Editing a minibinder against a RimI-like acetylase

The binder covered a helix of the target, the loops flanking it and the edge of a nearby strand, a surface that mixed aromatic and aliphatic side chains with charged ones. The target was a ribosomal protein S18 acetylase RimI-like enzyme from Alphaproteobacteria, possibly a single domain of it. All structures and effects described here were predicted by computer, and none was measured.

Target sequence: MLRRAIIADIPRLKIIRSSVVENVLGDASRVLDAHYEWFVVNPGIFLWKEQSEIVAFSAADPRDGSIWALFVLPEFESRGIGSALLEASCNVLKAAGLSRAWLTTDPGTRAERFYRNAGWEVVGTKNDELLLERIF

Starting binder, 72 residues in three helices and a tail: SLEELEAKRGNAALINNPEYRAIMAKLQALQEELEKDPESEELKAKQQAYWKEFEAIVKEITGVDLSLNPPQ

Each design was compared with the parent sequence, meaning the best binder up to that point. Edited residues always belonged to the binder, and the residues they touched to the target.

1. Glutamine 28 to valine in helix 2 was paired with proline 70 to isoleucine in the tail. Gln28 had grazed target Val41, and Pro70 had rested on His35. The pair was predicted to reduce affinity and was dropped. No reliable bound arrangement emerged, leaving the cause unclear.

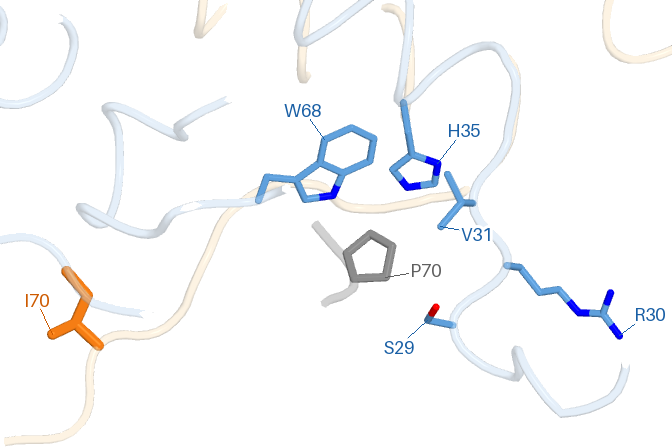
Proline 70 to isoleucine on the parent pose near target His35 and Trp68, with the old side chain gray, the new one orange and target residues blue. Only one of the repeated predictions is pictured each time, with dashes for its possible hydrogen bonds; the text goes by what most predictions agree on, which may be fewer bonds.

2. This design combined serine 1 to arginine, glutamate 3 to lysine and valine 58 to leucine. Ser1 had no stable partner, Glu3 formed a salt bridge with target Arg30, and Val58 brushed Ala34. The edits likely disfavored complex formation and were discarded. The pose was uncertain; added positive charge near Arg30 may have mattered in this parent, but no edit was isolated.

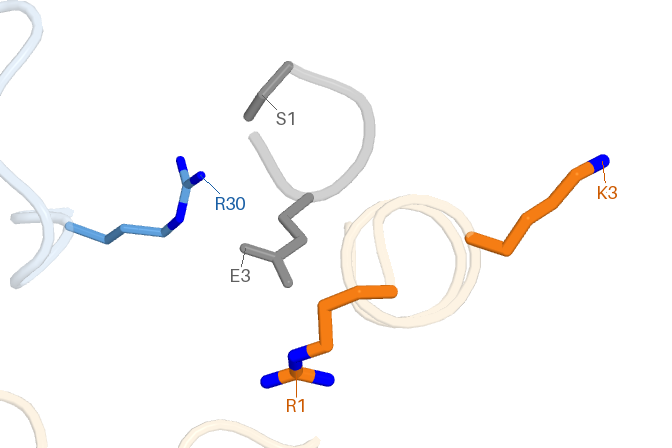
Serine 1 to arginine and glutamate 3 to lysine on the parent pose, beside target Arg30.

3. Alanine 7 to serine came with glutamine 31 to arginine. Ala7 had lightly touched target Leu32, and Gln31 had skimmed Arg4 and Pro43. The variant showed essentially unchanged predicted binding, so the parent stayed. Arg31 packed against target Arg4, Val41 and Pro43, but repulsion from Arg4 may have offset that gain.

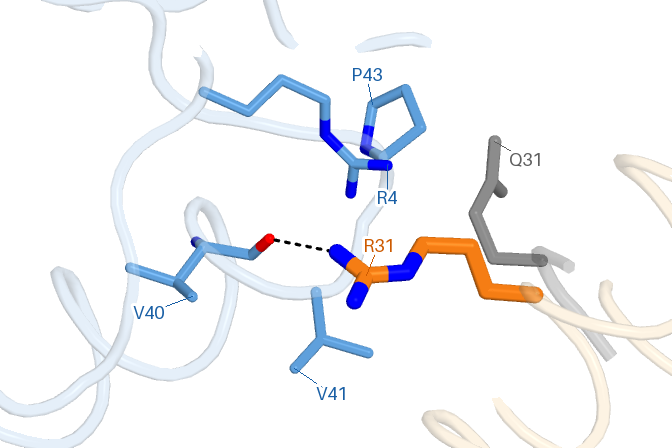
Glutamine 31 to arginine among target Arg4, Val41 and Pro43.

4. The edits were leucine 27 to phenylalanine, glutamate 55 to aspartate and glutamine 72 to aspartate. Leu27 had grazed target Val41 and Asn42, Glu55 had contacted Trp38 and paired with Arg63, and Gln72 had hydrogen-bonded to Arg17 and the Trp68 backbone. Predicted affinity went down, and the design was set aside. No dependable pose was found, though the shorter aspartates might have struggled to reach their partners.

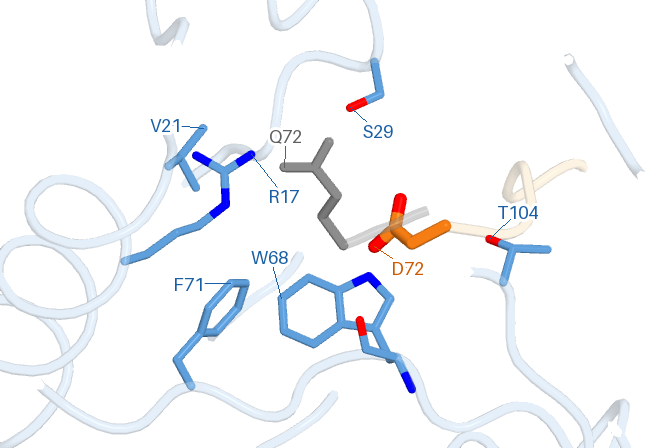
Glutamine 72 to aspartate on the parent pose, near target Arg17, Trp68 and Phe71.

5. Glutamate 4 to glutamine, leucine 27 to arginine and asparagine 69 to glutamate were made together. Glu4 lacked a regular partner, Leu27 lay beside target Val41 and Asn42, and Asn69 hydrogen-bonded to Asp61. The set was predicted to lower affinity and was not kept. Its placement was unresolved, but a carboxylate facing Asp61 was a plausible liability.

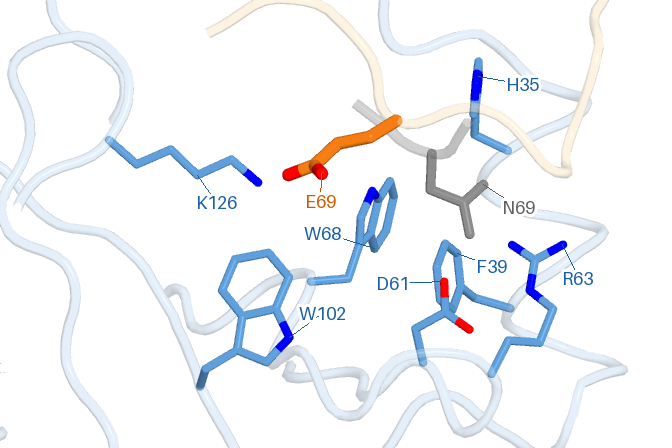
Asparagine 69 to glutamate on the parent pose, near target Asp61, Arg63 and Trp68.

6. This design carried isoleucine 15 to lysine, glutamine 31 to asparagine and leucine 66 to methionine. Ile15 had brushed target Glu37, Gln31 had skimmed Arg4 and Pro43, and Leu66 had packed on His35 and Trp38 while its backbone bonded to Arg63. The edits likely favored complex formation strongly, and the design became the parent sequence. The binder shifted, bringing Asn31 against target Val41 and its Tyr20 against target Ala34. Met66 kept the leucine's contacts, while Lys15 had no lasting ones. Flexible methionine may have eased the repositioning, although credit could not be divided.

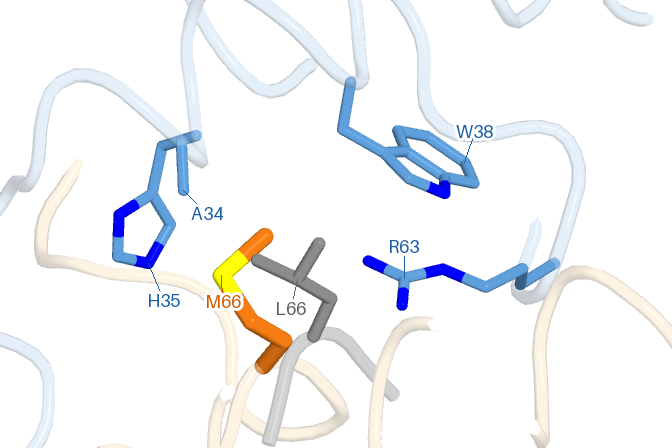
Leucine 66 to methionine beside target Ala34, His35, Trp38 and Arg63.

7. Glutamate 35 to methionine accompanied valine 58 to isoleucine. Glu35 had formed a salt bridge with target Arg4, and Val58 had grazed Leu32 and Ala34. The variant showed reduced predicted binding and was dropped. Met35 could not pair with Arg4, Ile58 added no packing, and binder Phe54 left target Ala34. Either loss may have contributed.

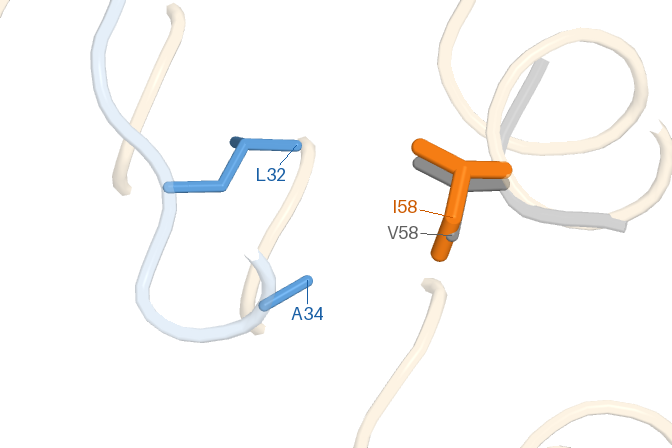
Valine 58 to isoleucine next to target Leu32 and Ala34.

8. Glutamate 3 to aspartate was combined with tryptophan 51 to isoleucine. Glu3 had only skimmed target Gly26 and Arg30, whereas Trp51, in helix 3, had packed against Trp38, Asn42, Pro62 and Arg63 and hydrogen-bonded to Asn42. Predicted affinity fell sharply, and the parent was retained. In a shifted pose, Asp3 met Arg30, Ile51 reached only Val41 and Asn42, and the salt bridges to target Arg4 and Arg63 disappeared. Isoleucine probably could not replace the broad indole ring and its hydrogen bond.

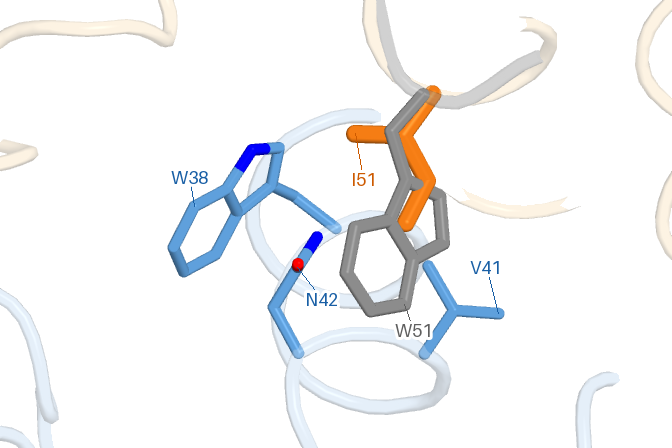
Tryptophan 51 to isoleucine near target Trp38, Val41 and Asn42, with the parent overlaid on the new pose.

9. Methionine 66 to asparagine and asparagine 69 to serine both altered the tail. Met66 had lain on target His35 and Trp38, and Asn69 had bonded to Asp61 and Ser66 while touching Trp68. The pair was predicted to reduce affinity greatly and was discarded. Asn66 hydrogen-bonded to His35 but lost the packing and the backbone bond to Arg63, and Ser69 merely brushed Trp68. Short polar side chains seemed unable to cover this aromatic surface.

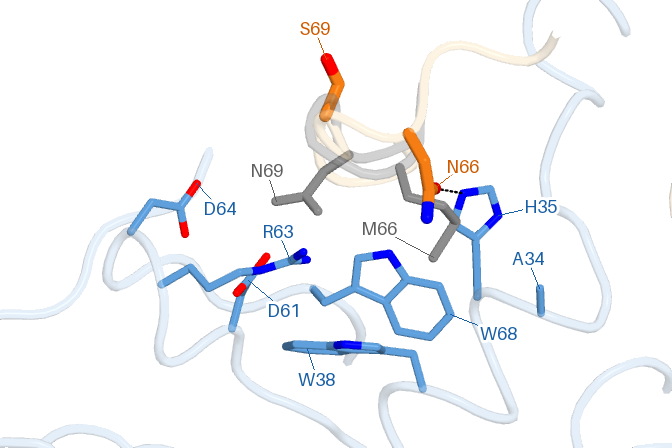
Methionine 66 to asparagine and asparagine 69 to serine near target His35, Trp38, Asp61 and Trp68.

10. Valine 64 to leucine was paired with asparagine 69 to glutamate. Val64 had packed on target Leu32, and Asn69 had engaged Asp61, Ser66 and Trp68. The edits likely disfavored complex formation strongly and were not kept. Leu64 still met Leu32, but Glu69 only grazed Arg30, and binder Thr62 and Met66 lost their respective links to Leu32 and Arg63. Repulsion from Asp61 may have displaced the tail.

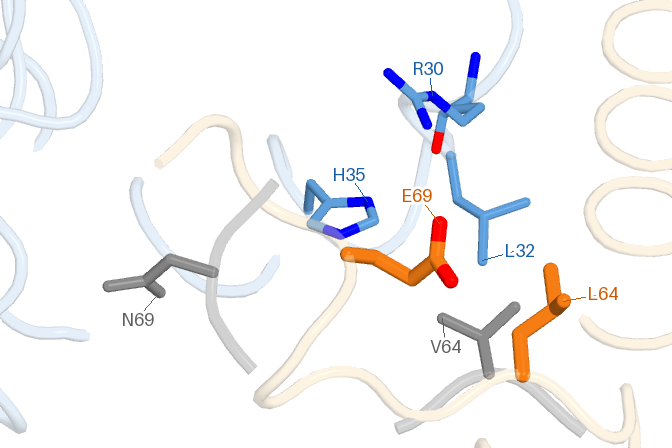
Valine 64 to leucine and asparagine 69 to glutamate near target Arg30, Leu32 and His35, with the parent overlaid on the new pose.

11. Glutamine 28 to valine and proline 70 to isoleucine were repeated on the current parent, where Gln28 grazed target Val41 and Pro70 rested on Ser29 and Trp68. The variant showed improved predicted binding and became the parent sequence. Val28 packed on Val41, and binder Asn31 gained hydrogen bonds to the Val41 backbone and Asn42, while Ile70 made only light contact. The same pair had lowered predicted affinity in design 1, so its benefit apparently depended on the edits from design 6.

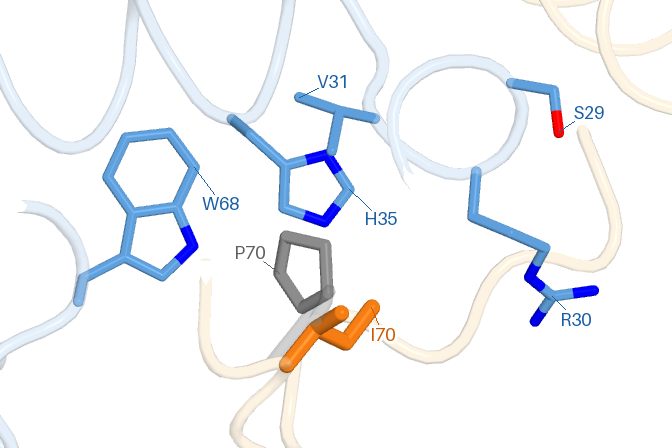
Proline 70 to isoleucine near target Ser29, His35 and Trp68.

12. Glutamate 4 to tyrosine came with glutamate 35 to aspartate. Glu4 had brushed target Ser29, and Glu35 had paired with Arg4. Predicted affinity dropped steeply, and the design was abandoned. Tyr4 gained little, and Asp35 had no consistent partner. Binder Val28 and Asn31 also lost their hold on target Val41 and Asn42, suggesting that this end of helix 2 had loosened.

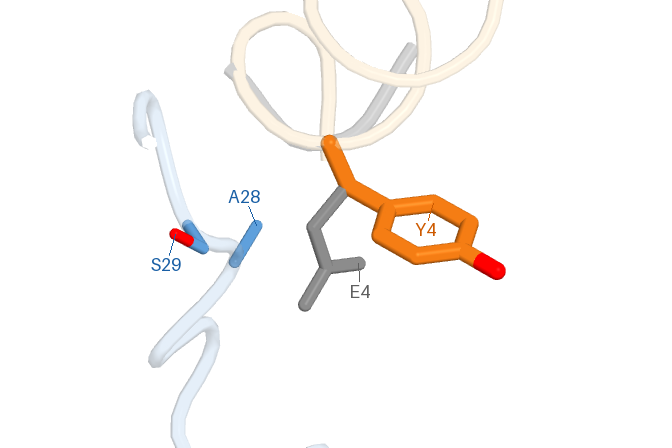
Glutamate 4 to tyrosine beside target Ala28 and Ser29, with the parent overlaid on the new pose.

13. The edits were alanine 7 to serine and valine 58 to arginine. Ala7 had skimmed target Ser29, Val31 and Leu32, and Val58 had grazed Leu32 and Ala34. They were predicted to reduce affinity greatly and were dropped. No trustworthy pose emerged. Ser7 had been tolerated in design 3, so a long, charged arginine against a nonpolar patch was the likelier cause.

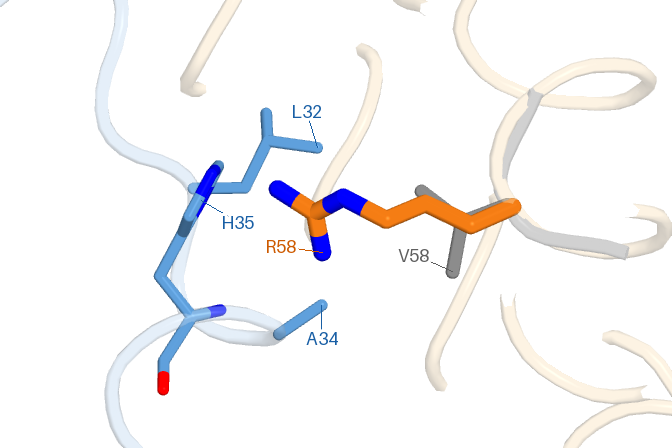
Valine 58 to arginine on the parent pose, near target Leu32, Ala34 and His35.

14. Glutamate 3 to lysine was combined with leucine 27 to phenylalanine. Glu3 now rested on target Ser29, and Leu27 lightly touched Trp38, Val41 and Asn42. The pair likely favored complex formation and was carried forward as the parent sequence. Lys3 stayed on Ser29, Phe27 packed against all three neighbors, and binder Pro71 reached target Trp102. The larger ring may have outweighed the lost Val28 packing, Asn31 bond to Asn42 and Glu35 salt bridge. Both edits had appeared with different companions in designs 2 and 4, where predicted affinity fell.

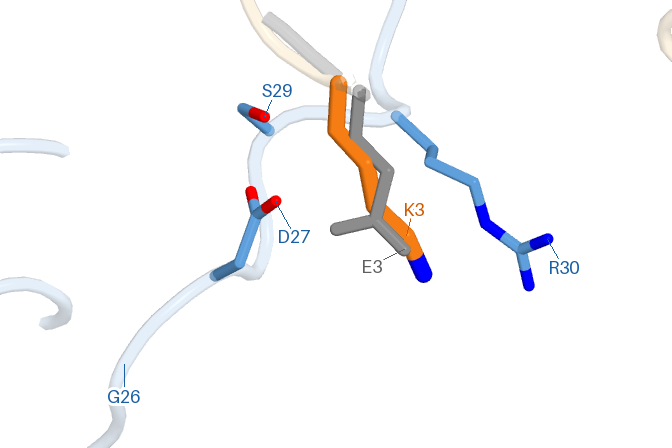
Glutamate 3 to lysine near target Asp27, Ser29 and Arg30.

15. This design combined phenylalanine 27 to leucine, methionine 66 to leucine and asparagine 69 to phenylalanine. Phe27 had covered target Trp38, Val41 and Asn42, Met66 had spanned Ala34, His35 and Trp38, and Asn69 no longer had a stable partner. The variant showed much weaker predicted binding and was discarded. Leu27 lost contact, and Leu66 packed only on His35. Phe69 reached target Asp64, Ser66 and Trp102, which apparently did not compensate for uncovering Trp38.

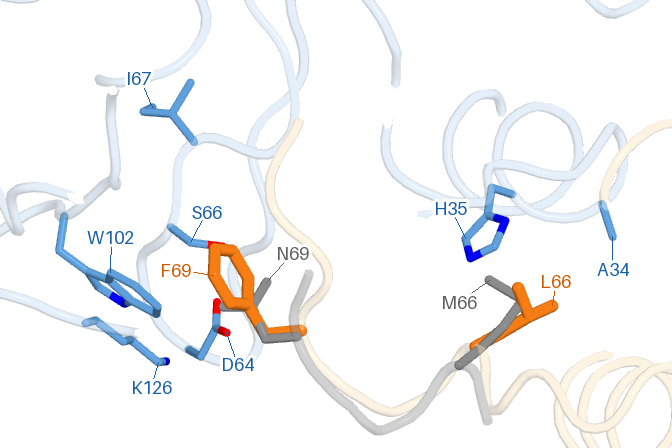
Methionine 66 to leucine and asparagine 69 to phenylalanine near target His35, Asp64, Ser66 and Trp102.

16. Lysine 3 to glutamate accompanied methionine 66 to leucine and asparagine 69 to phenylalanine. Lys3 had rested on target Ser29, while Met66 and Asn69 began as in design 15. Predicted affinity went far down, and the parent stayed. Glu3 kept Ser29, Phe69 moved to Val31 and His35, and Leu66 lost Ala34, Trp38 and the backbone bond to Arg63. With Phe27 intact here, suspicion fell on the two shared tail edits, though they were never separated.

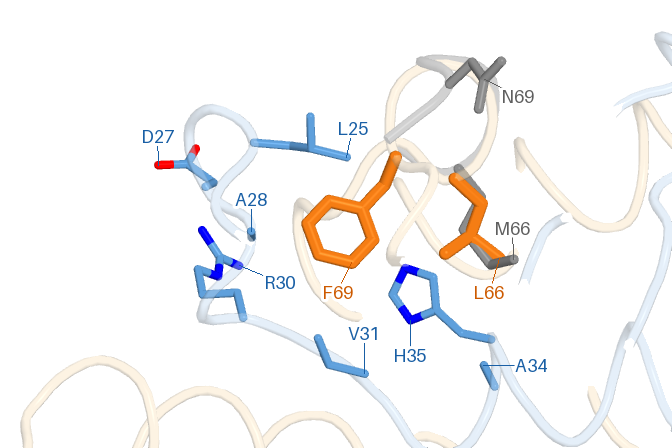
Methionine 66 to leucine and asparagine 69 to phenylalanine near target Val31, Ala34 and His35, with the parent overlaid on the new pose.

17. Lysine 3 to arginine and leucine 14 to phenylalanine both changed helix 1. Lys3 had packed on target Ser29, and Leu14 had brushed Leu32 and Ala34. The pair was predicted to lower affinity greatly and was not kept. The binder could not be placed reliably, so the contacts offered no explanation.

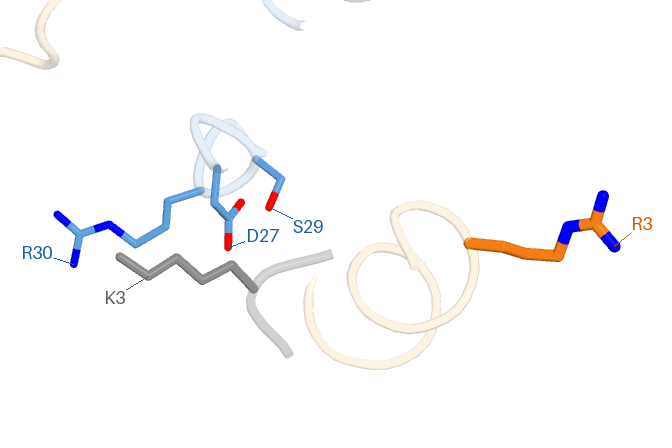
Lysine 3 to arginine on the parent pose, near target Asp27, Ser29 and Arg30.

18. Glycine 10 to phenylalanine came with phenylalanine 54 to tyrosine. Gly10 had grazed target Leu32, and Phe54 had packed on Ala34 and Trp38. The edits likely disfavored complex formation strongly and were dropped. Phe10 met Leu32, and Tyr54 kept Trp38 while bonding to the Ala34 backbone. However, binder Thr62 left Leu32 and Met66 left Trp38, so the added bulk may have crowded out existing contacts.

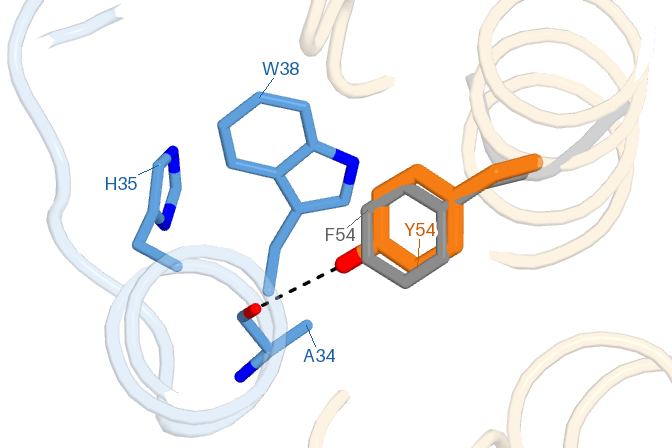
Phenylalanine 54 to tyrosine beside target Ala34, His35 and Trp38.

19. Methionine 24 to arginine was paired with tryptophan 51 to phenylalanine. Met24 had lain on target Glu37 and Val41, and Trp51 had spanned Trp38, Asn42, Pro62 and Arg63. The variant showed greatly reduced predicted binding and was discarded. The pose shifted, and Arg24 formed a salt bridge with Glu37 but left Val41. Phe51 packed on Trp38, Val41 and Asn42, without the hydrogen bond or the reach to Pro62 and Arg63. As in design 8, the indole seemed hard to replace, though neither design isolated it.

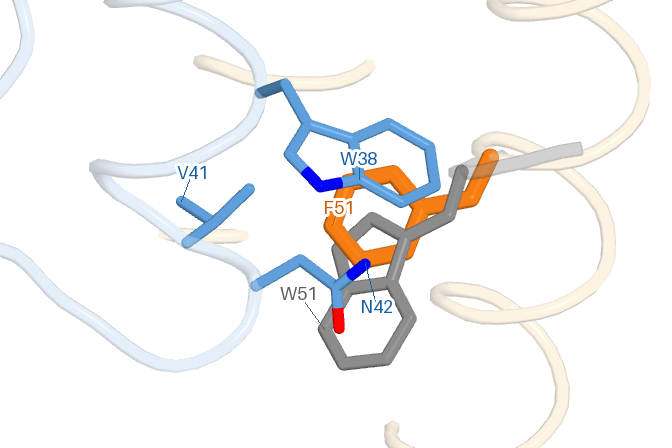
Tryptophan 51 to phenylalanine near target Trp38, Val41 and Asn42, with the parent overlaid on the new pose.

Design 14 was the best overall, with a confidently modelled interface and much higher predicted affinity than the start. It carried Lys3, Lys15, Phe27, Val28, Asn31, Met66 and Ile70.

Final sequence: SLKELEAKRGNAALKNNPEYRAIMAKFVALNEELEKDPESEELKAKQQAYWKEFEAIVKEITGVDMSLNIPQ

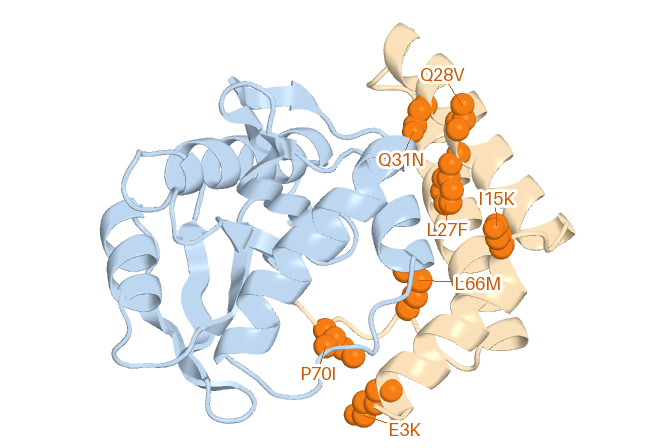
The final complex, with the target pale blue, the binder pale orange and side chains differing from the start as orange spheres.

The predictions favored broad, largely nonpolar coverage of the target helix around Ala34, His35, Trp38 and Val41. On the binder, that meant aromatic Phe27 and Phe54, flexible Met24 and Met66, and Trp51, which also hydrogen-bonded to target Asn42. Compact Thr62 and Val64 covered target Leu32. Polar partners lined the rim: binder Asn11 met target Asp33, Tyr20 met Glu37, Asn31 met the Val41 backbone, Glu55 met Arg63, and Gln72 met Arg17 and the Trp68 backbone.

The predictions disfavored designs with a smaller residue at binder position 51, a short polar one at 66, glutamate or phenylalanine at 69, or extra bulk at 10, 14 or 58. Because edits always came in groups, these preferences remained inferences. New contacts did not improve predicted binding when coverage of target Trp38 was given up, and an edit's value could change with the parent sequence.